Q: The target is arsenate reductase (glutaredoxin) from Bacteroidota: MVKIYHNNKCGKSRTALKELTAAGLEVEVIEYLKTPLDSTQLEILVTELGITPYDLIRRGEKIFKELYKSSDPDKVDWLQAMVNHPILIERPIIQKKGLAVIGRSLESLQKIIAY

The starting minibinder is: QDEEERYERILEILRRLLRIAYEAQRNAGSPEGLRIARRIARYLFRYYLRIMREYRRYERRRRRRRRRQ

In silico complex, binder last:
Amino acid sequence: MVKIYHNNKCGKSRTALKELTAAGLEVEVIEYLKTPLDSTQLEILVTELGITPYDLIRRGEKIFKELYKSSDPDKVDWLQAMVNHPILIERPIIQKKGLAVIGRSLESLQKIIAY
Amino acid sequence: QDEEERYERILEILRRLLRIAYEAQRNAGSPEGLRIARRIARYLFRYYLRIMREYRRYERRRRRRRRRQ
Repeated sequence: MVKIYHNNKCGKSRTALKELTAAGLEVEVIEYLKTPLDSTQLEILVTELGITPYDLIRRGEKIFKELYKSSDPDKVDWLQAMVNHPILIERPIIQKKGLAVIGRSLESLQKIIAY
Repeated sequence: QDEEERYERILEILRRLLRIAYEAQRNAGSPEGLRIARRIARYLFRYYLRIMREYRRYERRRRRRRRRQ
């Protein structure tokens, strides 16, 4: 059983879902833009990814530039920012057995499939 | 004892403890138990972030030493 935090409008997210399915994995799809994540779920994800909350932020998003571009990254509550604006969350996130990866590269997909 | 291995072991332990604390929050049978589990998770997550910052500093220093040698 793996979970994919999925955005169907994202090509990388669609590709990752296809690869997981083709590898024979049982996949639960979580559409985080429709069913929002809370701060606890995000804390779990960043710890399993091995990153900080800021590392998970899509800084190219319009909303990031409007609200946070001139902010000191050390003074912003990035977990709350992602709760308030789920489009900021980097995708897809793939979670398996307490490990997570960002599924945007062949290397990351191979790692989680083999885990 | 490789310092990199020490950081990785500490982070692995912290991830396991955080998972336990979050499971305890979900399974709390009382308001007191929930409050305690939440407090533990907050403390562990803050510590996780501290260790992550320290590990990144160690990696940057290690890269600088290798380039100079």

A: Nothing here has been made or tested; the structures and binding effects are all computed.

Q: Could R26T+F45N cost the binder some of its grip?

A: Yes, the predicted grip loosens sharply, and no reliable pose emerges. The binder's Arg26 has no steady target contact, but its Phe45 lies against the target's Glu43, Val46, Pro53 and Leu79. Small, polar asparagine probably cannot cover that largely hydrophobic patch, though the mutations are not separated.

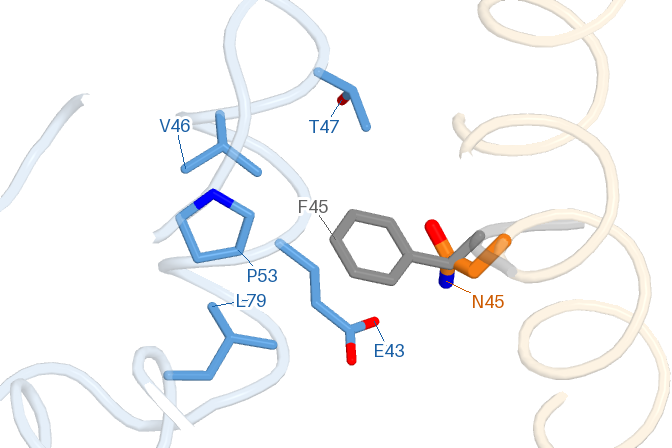
F45N, overlaid on the earlier pose near Glu43, Val46, Pro53 and Leu79, with the old side chain gray, the new one orange and target residues blue. Here and below, any dashes link polar atoms that lie close in one sampled model; the description keeps to bonds found in a majority of the models.

Q: Is binding preserved, improved or reduced following Y48S?

A: Reduced, in the prediction. The binder's Tyr48 rests on the target's Thr47 and hydrogen-bonds to the backbone of Val46 and Ile51. With serine the pose becomes uncertain, likely because it is too short to reach them.

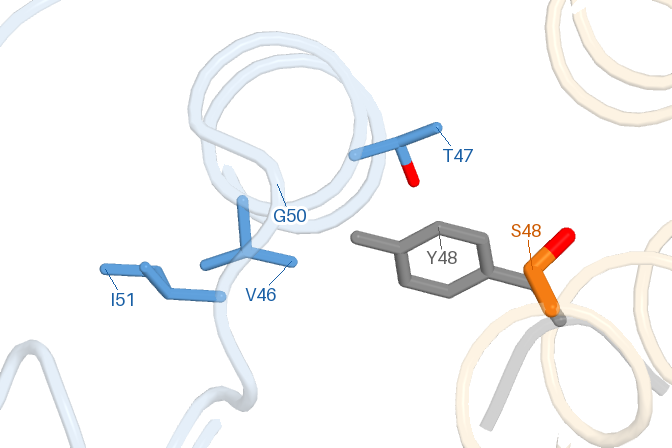
Y48S beside the target's Val46, Thr47, Gly50 and Ile51.

Q: Does the Y22H+Y48H variant enhance binding?

A: No, predicted binding is essentially unaltered. At binder position 22, histidine gives up tyrosine's hydrogen bond to the target's Glu43 and its contact with Thr40, but lies against Glu43 and Ile44. His48 keeps the Thr47 contact without the backbone bonds. Polar aromatic rings seem to be workable substitutes.

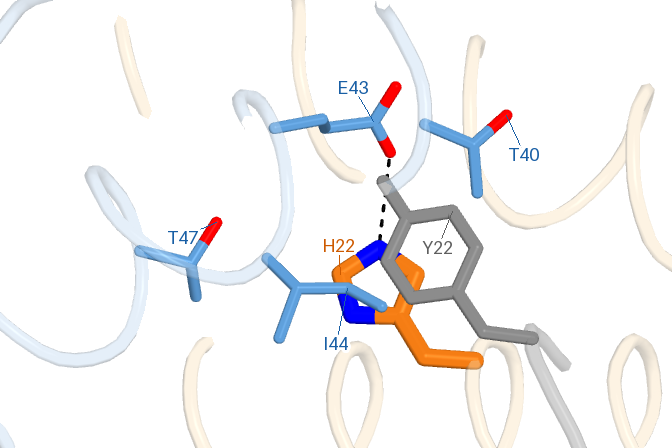
Y22H with the target's Thr40, Glu43, Ile44 and Thr47.

Q: Is R26E an upgrade over the current lead?

A: Yes, a large predicted upgrade, and it becomes the current lead. Neither residue at this position in the binder's first helix holds a target contact, so contacts don't explain the gain. Glutamate might ease charge repulsion within this arginine-rich binder.

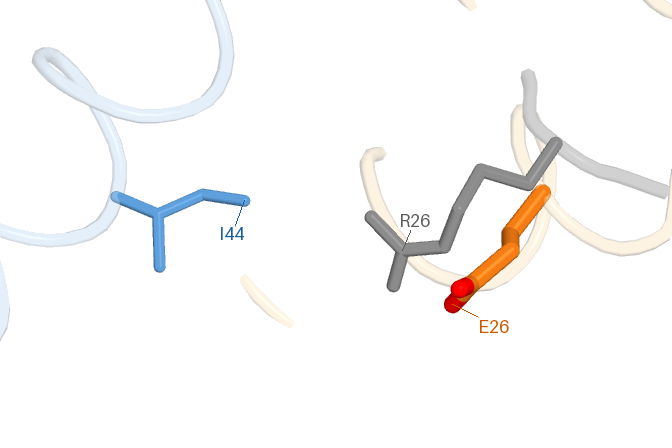
R26E and the target's Ile44.

Q: Rate Y22N+R56M: helps, hurts or neutral?

A: It hurts predicted binding badly. The binder's Asn22 still meets the target's Thr40 and Ile44 but loses the hydrogen bond to Glu43. On the second helix, Arg56's salt bridge to the target's Asp55 gives way to an uncharged methionine that only grazes Thr52 and Asp55. Either loss could matter.

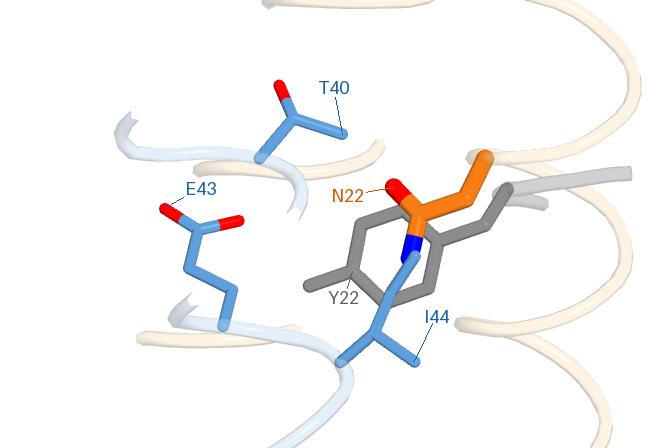
Y22N near the target's Thr40, Glu43 and Ile44.

Q: Is binding better after R56I, or not?

A: Not better; it is predicted to be worse. Isoleucine merely brushes the target's Thr52 and Asp55, and the salt bridge disappears. This lone mutation suggests that the exposed aspartate favors a positive partner.

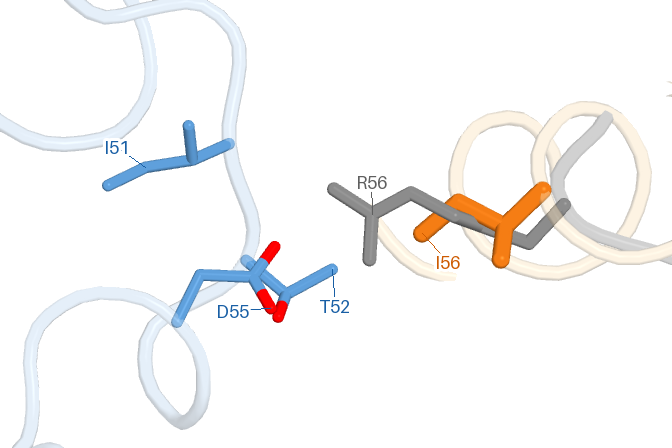
R56I beside the target's Ile51, Thr52 and Asp55.

Q: Could Y48S+R56H weaken the binder's hold?

A: Yes, the modelled hold weakens greatly, leaving no dependable pose. Serine removes the ring that meets the target's Thr47 and bonds to Ile51's backbone. Histidine, shorter than arginine and mostly neutral, is probably a poor partner for Asp55.

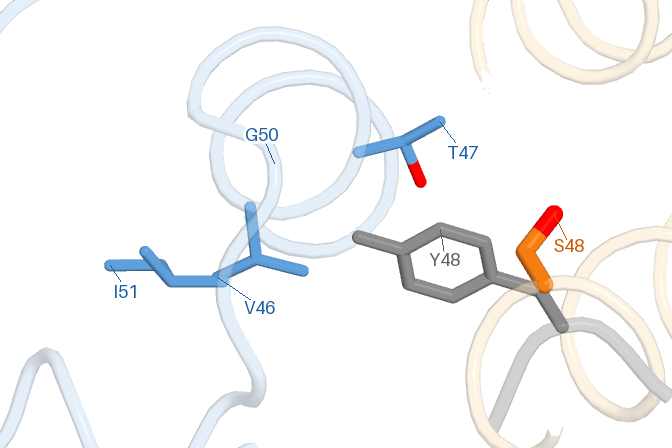
Y48S with the target's Val46, Thr47, Gly50 and Ile51.

Q: Does Q25M+R56K leave binding preserved, improved or reduced?

A: Improved, by prediction, so this is now the current lead. The binder's Lys56 keeps the salt bridge to the target's Asp55, while Met25 skims Thr40 just as glutamine does. Lysine supplies the charge, but these similar contacts don't reveal which mutation brings the gain.

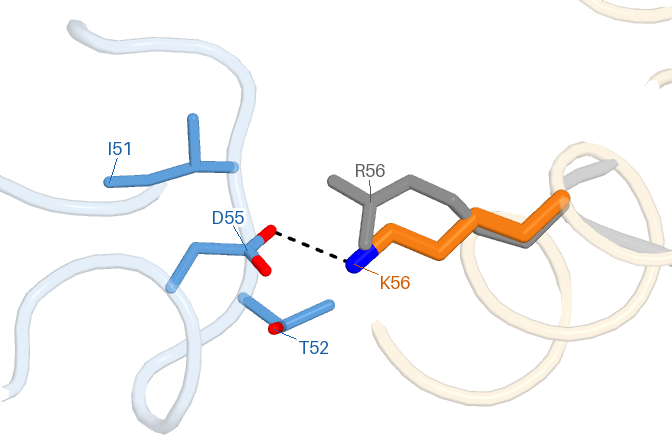
R56K near the target's Ile51, Thr52 and Asp55.

Q: Does Y48F+R67G enhance binding?

A: No, it reduces predicted binding. Phe48 sits against the target's Thr47 and Gly50 but has no hydroxyl for the backbone bonds. The binder's Met52 gains contact with Gly50, and its Phe45 loses Pro53. Position 67 makes no lasting contact either way, so Phe48 is the likelier cause.

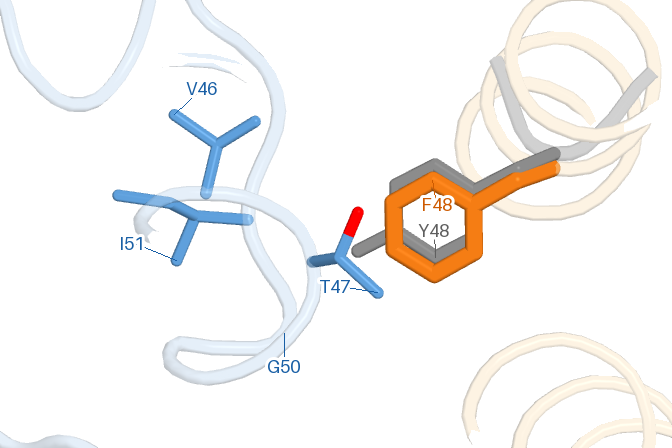
Y48F beside the target's Val46, Thr47, Gly50 and Ile51.

Q: Is E12A+E59Q an upgrade?

A: No, it's a sideways move in the prediction. Neither binder position engages the target before or after, which may be why losing these negative charges matters little.

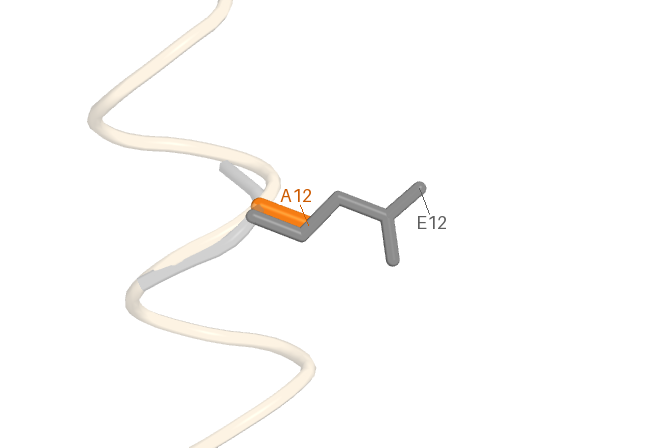
E12A, with no target residue close enough to draw.

Q: Does Y47E+Y48F help, hurt or make no difference?

A: It hurts computed binding. Binder position 47 has no steady target contact as tyrosine or glutamate. Phe48 again trades the backbone hydrogen bonds for contact with the target's Gly50, and Phe45 again slips off Pro53.

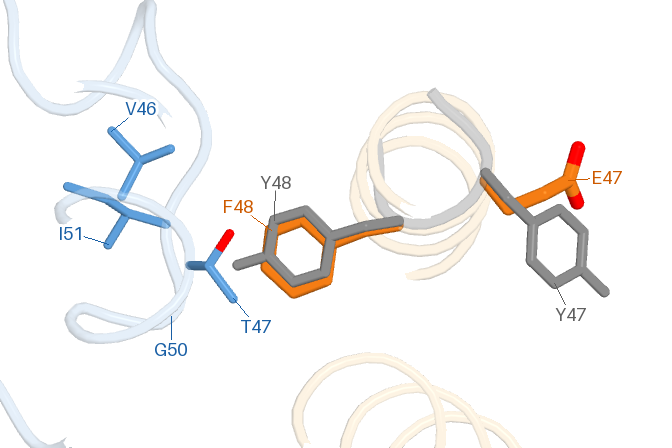
Y48F and Y47E near the target's Val46, Thr47, Gly50 and Ile51.

Q: Is binding better after I36R+Y48F?

A: No, it is predicted to be much worse, with no trustworthy pose. Tyr48's hydroxyl is gone, and although the binder's Ile36 has no regular target contact, replacing it with a charged arginine might disturb how the binder's helices fit together.

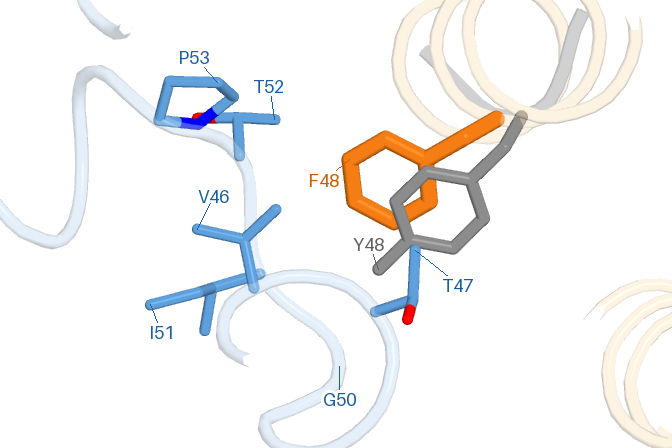
Y48F overlaid on the earlier pose, with the target's Val46, Thr47 and Gly50 through Pro53.

Q: Could Y48F alone cost the binder some grip?

A: Yes, the predicted grip loosens. The ring meets the target's Thr47 and Gly50, but the bonds to the Val46 and Ile51 backbone vanish, and the binder's Phe45 loses contact with Thr47. Since the histidine variant holds up without those bonds, the site may favor a ring with some polarity over a purely hydrophobic one.

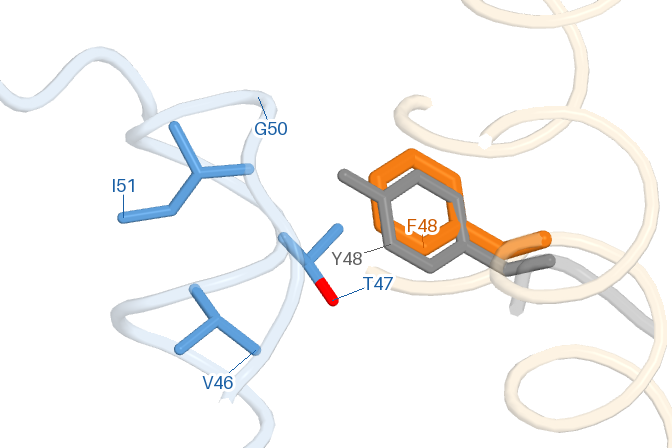
Y48F among the target's Val46, Thr47, Gly50 and Ile51.

Q: Is binding preserved, improved or reduced with L18F+F45L?

A: Greatly reduced, as modelled. At binder position 18, leucine's contact with the target's Thr47 becomes phenylalanine's with Glu43 and Ile44. Leu45 keeps only Glu43, letting go of Val46, Thr47, Pro53 and Leu79. The binder's Tyr22 also loses its bond to Glu43, and new Gly50 contacts from Tyr48 and Met52 apparently fail to compensate. Leucine may be too small for the patch, though Phe18 could share the blame.

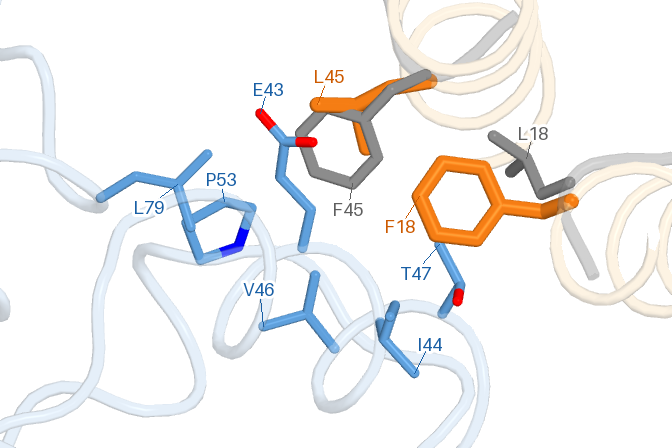
F45L and L18F with the target's Glu43, Ile44, Val46, Thr47, Pro53 and Leu79.

Q: Does the A21Q+L34Y variant enhance binding?

A: Yes, it enhances predicted binding and becomes the current lead. Binder position 21 stays without a steady contact, while Tyr34, unlike leucine, lightly touches the target's Thr40. The binder's Tyr22 leaves Thr40 to press against and hydrogen-bond with Thr47, which Phe45 and Tyr48 no longer rest on. That rearrangement may explain the gain, but neither mutation can be credited alone.

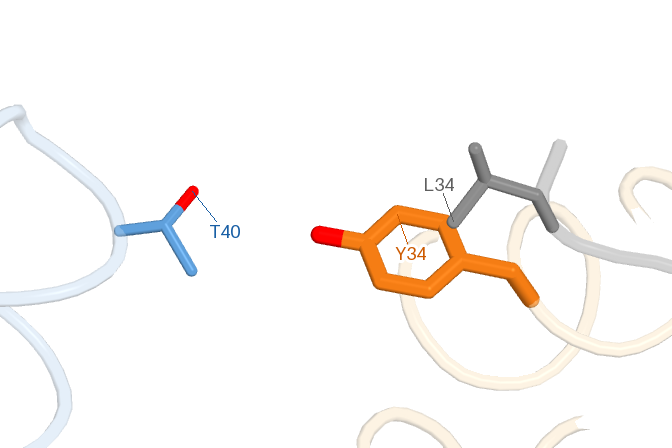
L34Y near the target's Thr40.

Q: Is R19T+R53G an upgrade over the current lead?

A: No, predicted binding stays about level. The binder's Arg19 only brushes the target's Lys97 and Gly98, and its Arg53 only brushes Asp74. The shorter replacements lose these glancing contacts, which seem to contribute little.

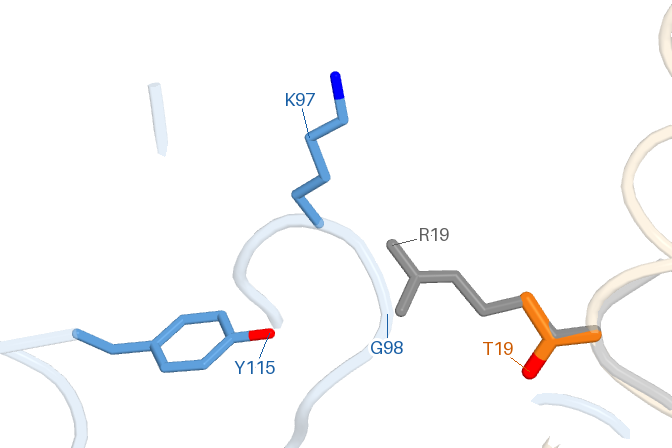
R19T with the target's Lys97, Gly98 and Tyr115.

Q: Rate A41L+F45L: helps, hurts or neutral?

A: It hurts the prediction severely, and no convincing pose remains. The binder's Ala41 just grazes the target's Glu43, where leucine might crowd the interface. Leu45 also removes the ring spanning Glu43, Val46, Pro53 and Leu79. Both may contribute.

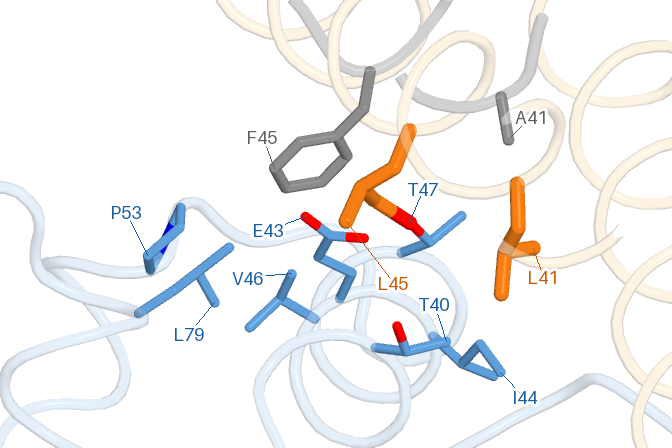
F45L and A41L near the target's Thr40, Glu43, Ile44, Val46, Thr47, Pro53 and Leu79.

Q: Which design comes out best overall?

A: The one carrying R26E, Q25M+R56K and A21Q+L34Y. It is predicted to bind far better than the start, with a confidently modelled interface.

Its sequence is: QDEEERYERILEILRRLLRIQYEAMENAGSPEGYRIARRIARYLFRYYLRIMREYKRYERRRRRRRRRQ

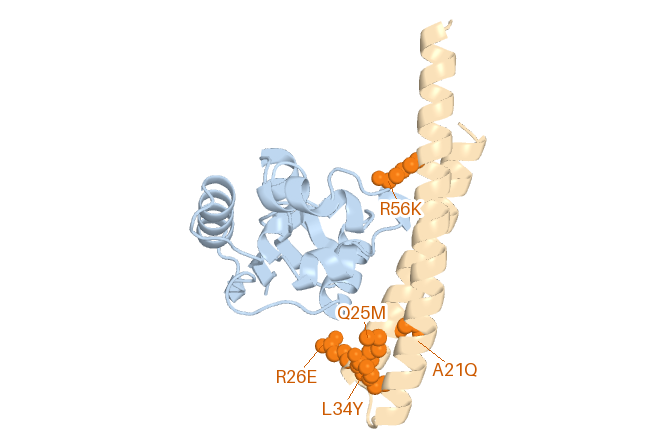
The final complex, with the target pale blue, the binder pale orange and side chains that differ from the start as orange spheres.

Q: What does this target want from a binder?

A: The predictions favor a broad aromatic side chain at binder position 45, covering the target's Glu43, Val46, Pro53 and Leu79. Every variant replacing Phe45 fares far worse, although each carries another mutation. At 48 they favor tyrosine, which bonds to the target's backbone at Ile51, and at 56 a long, positive side chain facing Asp55. Tyrosine at 22 bonds to Glu43 and Thr47, and histidines at 22 and 48 are tolerated together.

Around these, the binder's Arg15 and Leu18 rest on the target's Thr47, Arg38 engages Thr40 and Glu43, and Leu49 and Met52 cover the stretch from Ile51 to Pro53, though no step isolates their value. Glutamate is favored over arginine at 26, despite making no steady contact.

The predictions argue against shrinking Phe45, putting serine or phenylalanine at 48, and removing the positive charge at 56.